# A nanobody against the ferric uptake regulator of Leeuwenhoekiella palythoae

The starting design is a 116-residue nanobody that sits with all three CDRs against its target, a Fur family transcriptional regulator from Leeuwenhoekiella palythoae.

Target: MNSSEHILLNSKLRPTAMRILIFSFLRKHRQALTITDIESEFQKVSRSTVLRTIKTFEKKGLIHAIIDDSKYLKYALNDPNQPEHQNHLHLNCLSCNHTYCMYNYTLPQISIPPRYHVKTTQILVKGICDICQIK

Starting nanobody: QVQLQESGGGLVQPGGSLRLSCAASGDTFFITTSGWYRQSPGKQRELVATITGGGSTKHVYSVKGRFTISRENAKNAWYLQMNSLKPEDTGVYYCHARIIWEPDSWGQGTQVTVSS

Computed backbone of the complex, before any changes:
Amino acid sequence: MNSSEHILLNSKLRPTAMRILIFSFLRKHRQALTITDIESEFQKVSRSTVLRTIKTFEKKGLIHAIIDDSKYLKYALNDPNQPEHQNHLHLNCLSCNHTYCMYNYTLPQISIPPRYHVKTTQILVKGICDICQIK
Amino acid sequence: QVQLQESGGGLVQPGGSLRLSCAASGDTFFITTSGWYRQSPGKQRELVATITGGGSTKHVYSVKGRFTISRENAKNAWYLQMNSLKPEDTGVYYCHARIIWEPDSWGQGTQVTVSS
């Protein structure tokens, strides 16, 4: 098992206790998490510390932001074997309202006029997740 | 904590067929790539085929057209259909899973022997 400390070191991040705790929390959950979800787990951590940590993780390519129908951005792990994480397929579960990144899936081709420079494509699929289908 | 178990190996004549199965247990959500490797006696383990969660496949040249990897998401299982088997296909076949930010998971291996 790769430790969060080892992963942070390999990403050229000093593995502070806070970075280890937050990254480990992100690794434990299938669903994408909001800043509030992370704050709720770590009662002694300020929102500004969580925001800075998440921004740092995003800049280093450890996580990415997800826009779904909810009010707030959610964050999910990047696949380190997919160095261009700009094109994402996500499932929003209509039962539990969790959003999951669908790793290593091919996005459909979308024609954009050539004069526009596309930075990222996100596709949100709404359905029922595997956990909710079992319930 | 993904655990992998192979089945379906055995002895087969040249030109014959075998179907290998890999069953995954544990938390399979973070598996991004499922695959098969093989190891002939005295050689290094080599890739045979991979399949992604979305169904995209890749096969090494030496098995292309003869072997087909497939995946059954509902059962957390993937398969290697091996047709037109040759003696050089003899070896131990390992199922393999790449898991996000975790070490790869490997099965214990299943013997495939292609011999008259």

Numbering runs sequentially along each chain, without an antibody scheme. CDR1 lies across the target's His29, Arg30, Tyr100 and Tyr103, and shares the target's Asn104–Tyr105 loop with CDR2. CDR3 rests Trp101 among the target's Ile7, Phe23, Leu62, Leu77 and Pro80, and reaches its N-terminus. Every structure and binding outcome here comes from computation, not experiment.

## p.Thr32Ile

In simulations of the complex, p.Thr32Ile is predicted to bind less favorably than the starting design, which remains the current lead. Thr32 lies against the target's Tyr103, its backbone hydrogen-bonded to the target's Asn104. The variant cannot be placed reliably, so we can only suspect that a larger, nonpolar side chain fits poorly here.

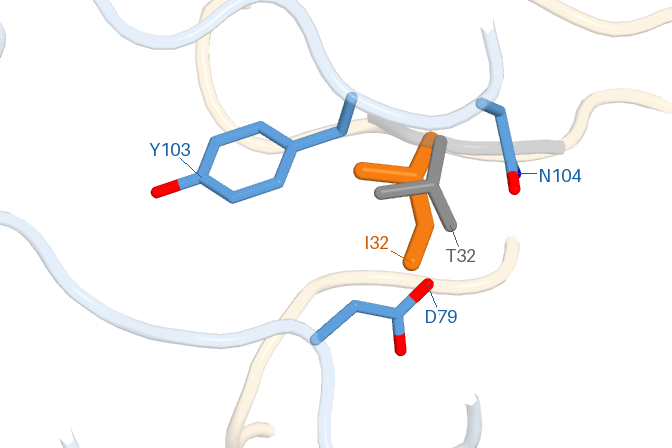
The p.Thr32Ile site, with the old side chain gray, the new one orange, and target residues Asp79, Tyr103 and Asn104 blue. In every panel, a dashed line is a polar contact in that particular model; the description keeps to bonds found in a majority of the models.

## p.Ser34Thr

With p.Ser34Thr, affinity will probably stay put, so the current lead stands. Neither side chain holds a lasting contact with the target. Elsewhere, the binder's Asn73 gains a hydrogen bond to target Tyr105 while its Thr32 loses the one to target Asn104, apparently an even trade.

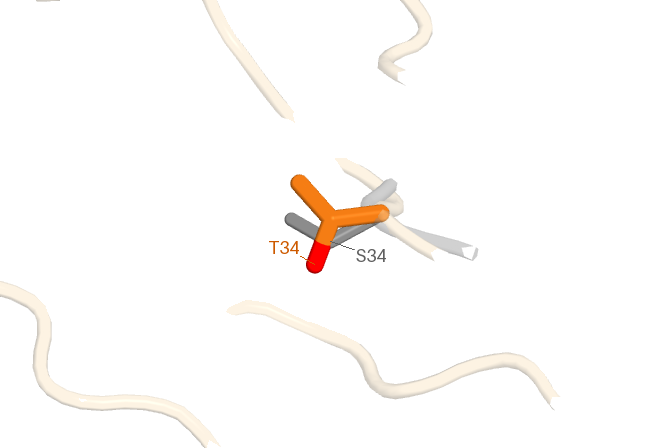
The p.Ser34Thr site, with no target residue near enough to draw.

## p.Phe29Leu

Once p.Phe29Leu is in the sequence, predicted affinity is lower, and the substitution is dropped. Phe29 nestles against the target's Arg30, Tyr100 and Tyr103, all natural partners for an aromatic ring. Leucine gives no dependable pose, suggesting that hydrophobicity alone cannot replace that flat face.

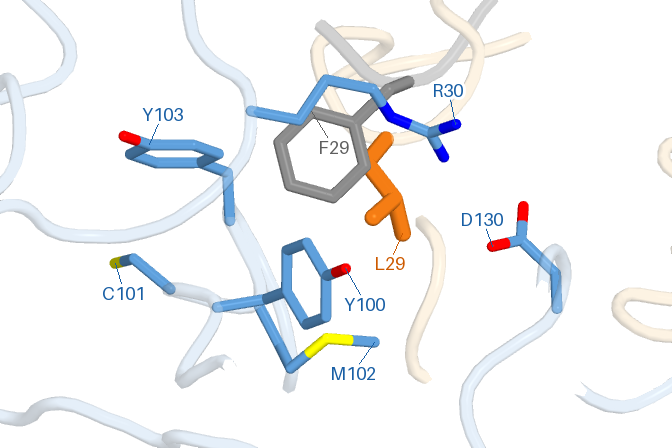
The p.Phe29Leu site among target residues including Arg30, Tyr100 and Tyr103.

## p.Thr33Lys

For p.Thr33Lys, modelled binding holds about level, and the current lead is unchanged. Thr33 hydrogen-bonds to the target's Asn104, which lysine merely grazes. That bond seems to be worth little.

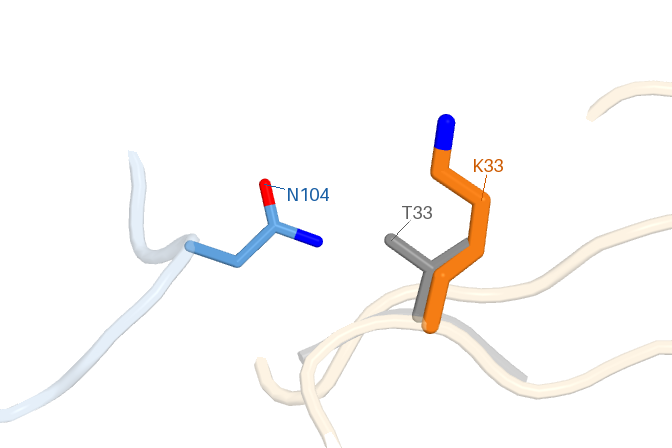
The p.Thr33Lys site beside target Asn104.

## p.Asp27Asn/p.Thr52Ser/p.Gly53Leu

Simulated in the complex, this triple variant is predicted to bind less favorably than the current lead and is set aside. Asp27 forms a salt bridge with the target's Arg30, which neutral asparagine cannot reproduce. Thr52 leans on target Asn104, and the Gly53 backbone bonds to target Tyr105. The variant's placement is uncertain, and lost charge cannot be separated from altered CDR2 shape.

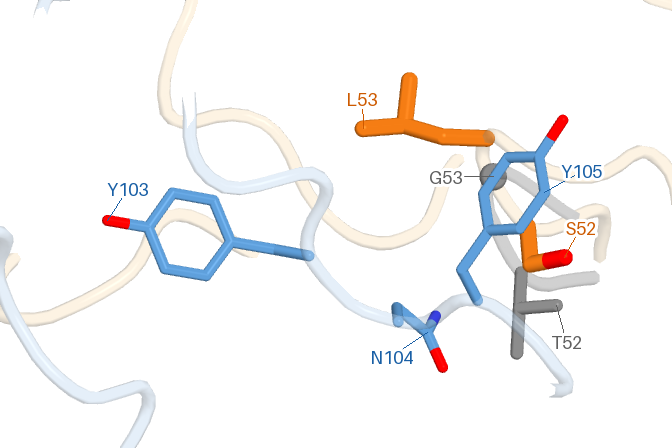
The p.Gly53Leu and p.Thr52Ser sites beside target Tyr103, Asn104 and Tyr105.

## p.Phe30Ser

With p.Phe30Ser, affinity will probably decrease, so phenylalanine stays. Its ring covers the target's His29, Leu77 and Tyr103. Serine yields no trustworthy pose, plausibly because so small and polar a residue leaves that patch bare.

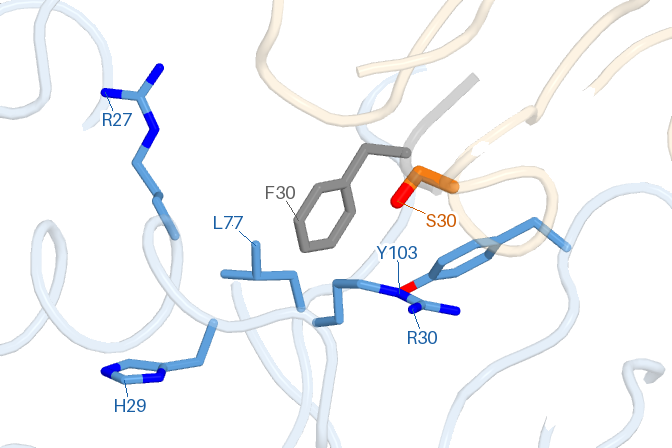
The p.Phe30Ser site facing target residues including His29, Leu77 and Tyr103.

## p.Phe30Trp/p.Ser34Thr/p.Glu102Asp

Once these three substitutions are in, predicted affinity is higher, and the variant becomes the current lead. Trp30 keeps phenylalanine's partners and extends to the target's Arg30. Asp102, like glutamate, touches target Met1 and pairs with target Arg27, but also hydrogen-bonds to the backbone of target Asn2.

Thr34 still has no persistent partner, and the earlier exchange of bonds at binder Asn73 and Thr32 recurs. Since p.Ser34Thr alone looks neutral, the broader ring or the shorter acid probably helps, though neither is isolated.

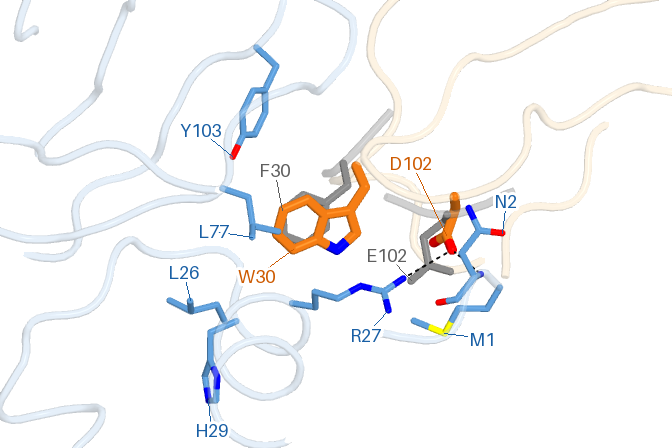
The p.Phe30Trp and p.Glu102Asp sites with target residues including Met1, Asn2, Arg27, His29, Leu77 and Tyr103.

## p.Thr33Ala

For p.Thr33Ala, modelled binding goes up, giving a new current lead. Alanine surrenders the hydrogen bond to target Asn104 and only brushes that residue and target Gln82. The binder's Asn73 also loses its bond to target Tyr105.

However, binder Trp30, Thr32 and Ile100 gain packing against target Arg27, Asp79 and Leu77, respectively. As lysine also sheds the Asn104 bond without a predicted gain, alanine's small size may be what lets its neighbors settle.

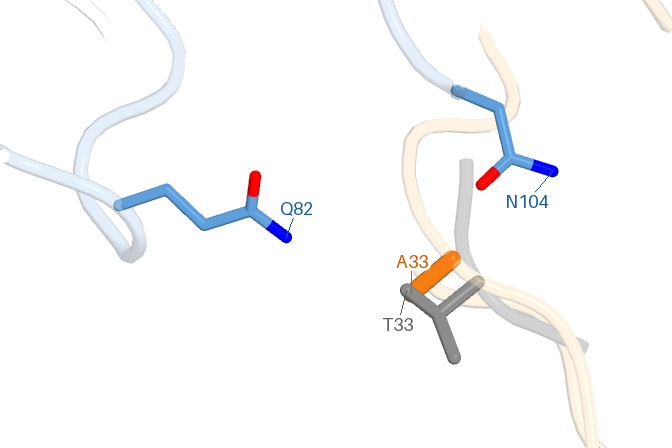
The p.Thr33Ala site near target Gln82 and Asn104.

## p.Ala33Thr/p.Trp101Tyr/p.Asp102Glu

In simulations, this combination is predicted to bind far less favorably than the current lead and is discarded. Tyr101 keeps tryptophan's hydrophobic partners, but loses hydrogen bonds to the target's Asn2 and Asn78 while gaining one to the backbone of target Leu62. Glu102 retains the salt bridge but not the bond to target Asn2.

Thr33 regains target Asn104, while binder Trp30 and Thr32 lose their recent packing gains. Undoing the previous step probably costs something, and the smaller ring may fill the pocket less well, but their shares are unknown.

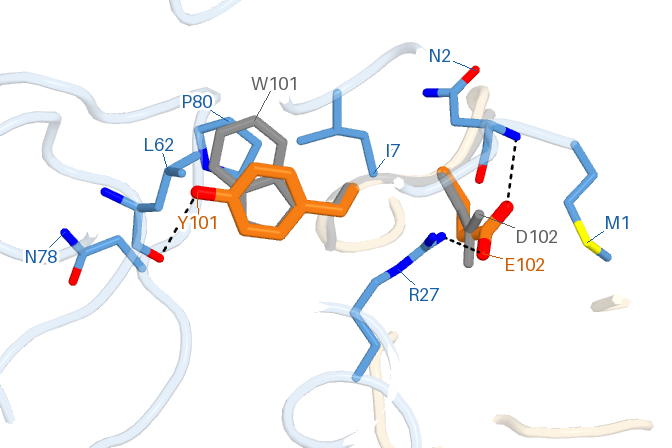
The p.Trp101Tyr and p.Asp102Glu sites with target residues including Asn2, Ile7, Arg27, Leu62, Asn78 and Pro80.

## p.Asp102Leu

With p.Asp102Leu, affinity will probably fall sharply, so aspartate stays. Leucine only skims the target's Arg27, losing the salt bridge and the contacts with target Met1 and Asn2. The binder's Trp101 and Pro103 also let go of that N-terminus, suggesting that the carboxylate secures this whole stretch of CDR3.

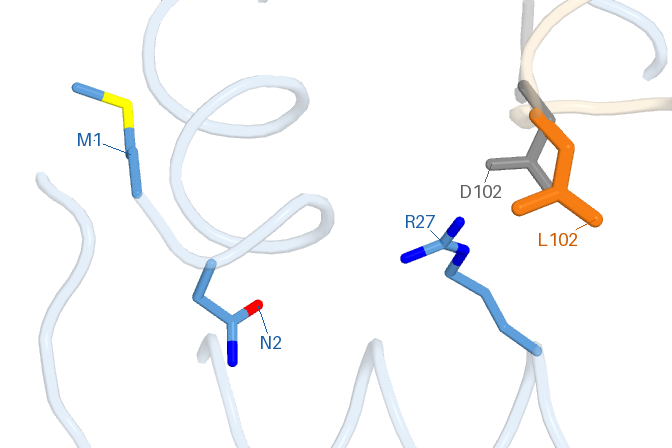
The p.Asp102Leu site beside target Met1, Asn2 and Arg27.

## p.Ser56Gln

Once p.Ser56Gln is in place, predicted affinity is essentially unchanged, and the current lead stands. Serine hardly reaches the target's Thr106, whereas glutamine lies against it and forms a hydrogen bond. Perhaps desolvating and ordering the longer side chain cancels the benefit.

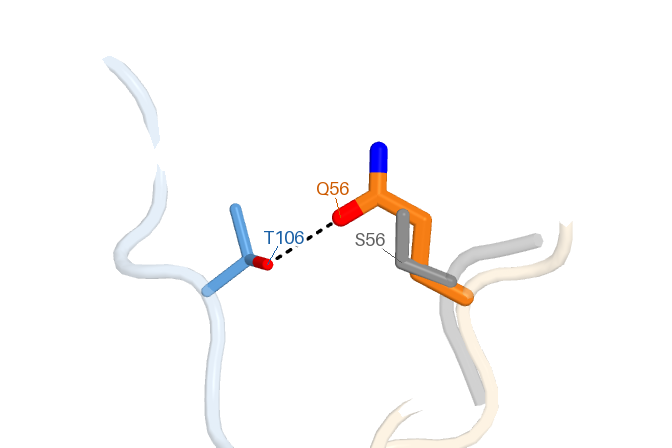
The p.Ser56Gln site beside target Thr106.

## p.Phe29Tyr

For p.Phe29Tyr, modelled binding rises, and this variant takes over as the current lead. The ring still sits against the target's Arg30, Tyr100 and Tyr103, and the residue now hydrogen-bonds to the backbone of target Arg30 and Cys101, presumably through its hydroxyl. The binder's Gly53 also picks up a backbone bond to target Tyr105. Unlike leucine, tyrosine preserves the aromatic face while adding a polar anchor, which likely explains the gain.

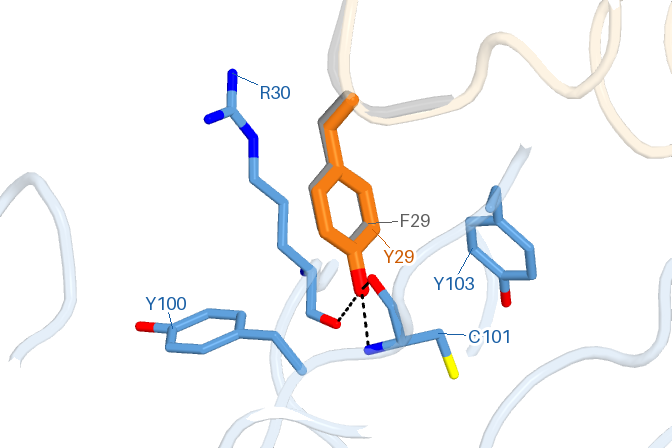
The p.Phe29Tyr site with target Arg30, Tyr100, Cys101 and Tyr103.

## p.Trp30Phe/p.Ile100Asn/p.Pro103Met

The simulated complex with these substitutions is far less favorable, and the current lead is kept. Binder Trp30 and Ile100 both lean on the target's Leu77 and Tyr103, while binder Pro103 meets target Met1 and Asn2. No reliable pose emerges. A smaller ring, a polar replacement for isoleucine and the loss of proline's rigidity could each contribute.

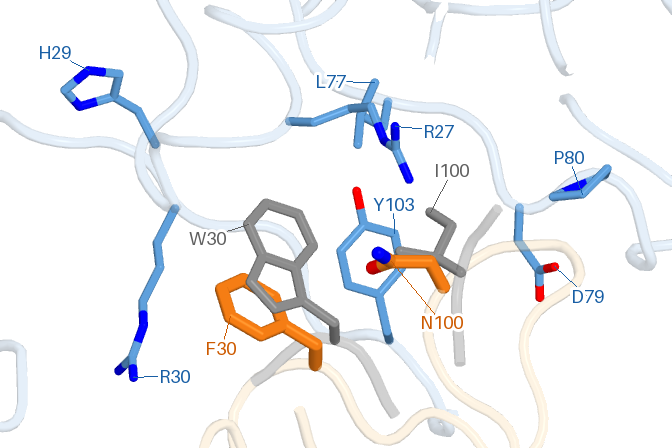
The p.Trp30Phe and p.Ile100Asn sites, with the variant laid onto the earlier design's pose, near target residues including Arg27, Leu77, Asp79 and Tyr103.

## p.Gly53Leu

With p.Gly53Leu alone, affinity will probably drop steeply, so glycine is retained. Leucine keeps the main-chain bond to the target's Asn104 and adds packing there and on target Tyr105. Yet its backbone bond to that tyrosine disappears, as does a hydrogen bond the current lead makes between binder Thr34 and target Asn104. The added bulk seems to disturb a close polar fit.

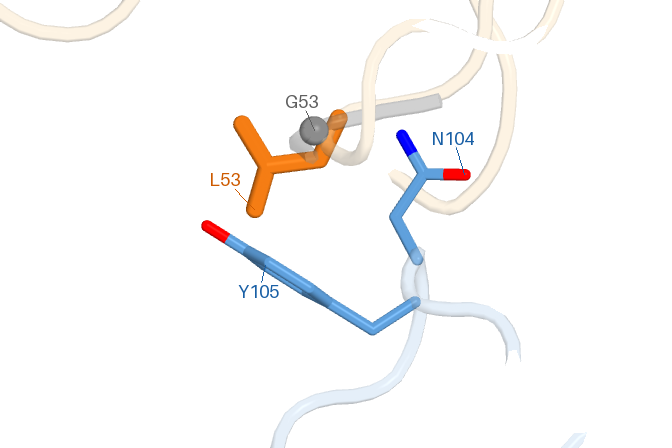
The p.Gly53Leu site against target Asn104 and Tyr105.

## p.Thr52Ile

Once p.Thr52Ile is introduced, predicted affinity is lower, and the current lead holds. Thr52 only lightly touches the target's Asn104 and Thr106, and isoleucine finds no stable partner. CDR1 gains some contacts, but binder Thr34 and Gly53 lose their hydrogen bonds to the target's Asn104–Tyr105 loop. Threonine may therefore matter by positioning its neighbors.

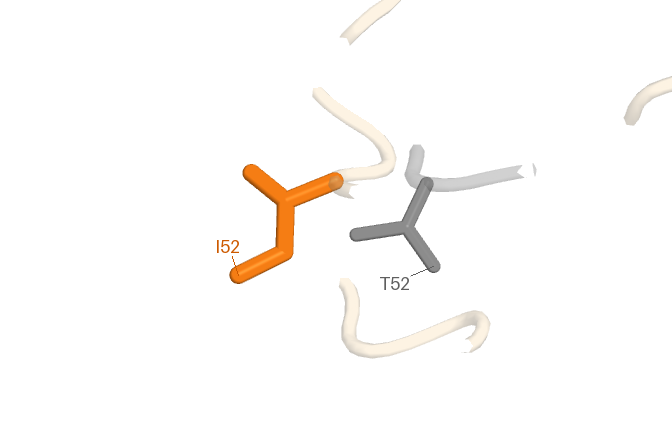
The p.Thr52Ile site, with the old binder laid onto the new pose and no target residue near enough to draw.

## What this target wants from a binder

The best design carries p.Phe29Tyr/p.Phe30Trp/p.Thr33Ala/p.Ser34Thr/p.Glu102Asp. It is predicted to bind far better than the start, with a confidently modelled interface.

Final nanobody: QVQLQESGGGLVQPGGSLRLSCAASGDTYWITATGWYRQSPGKQRELVATITGGGSTKHVYSVKGRFTISRENAKNAWYLQMNSLKPEDTGVYYCHARIIWDPDSWGQGTQVTVSS

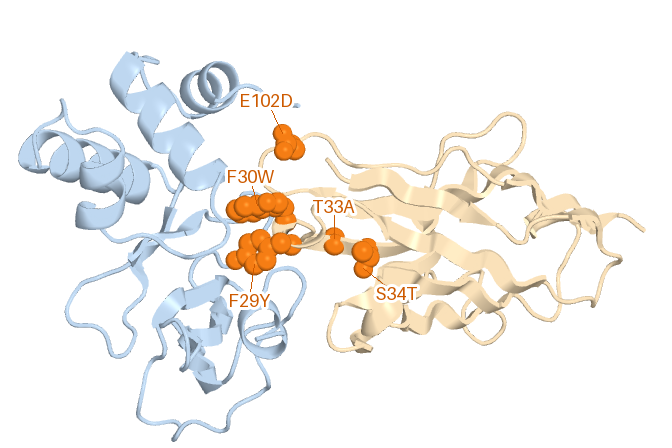
The final complex, with the target pale blue, the binder pale orange, and side chains that differ from the start as orange spheres.

The predictions favor aromatic residues at binder positions 29 and 30: tyrosine to combine packing with bonds to the target's backbone, and a large ring to cover target His29, Leu77 and Tyr103. In CDR3 they favor an acid at 102, paired with target Arg27. The binder's Trp101 in the hydrophobic pocket, Ile100 and Pro103 beside it, and Asp27 opposite target Arg30 also look worth keeping, although none is varied alone.

Around the target's Asn104–Tyr105 loop, the predictions favor compact binder residues: Thr32, Ala33, Thr52 and Gly53, with Thr34 supplying a hydrogen bond. They argue against bulky aliphatic side chains at 32, 52 and 53, against stripping the rings from 29 and 30, and against a hydrophobic residue at 102.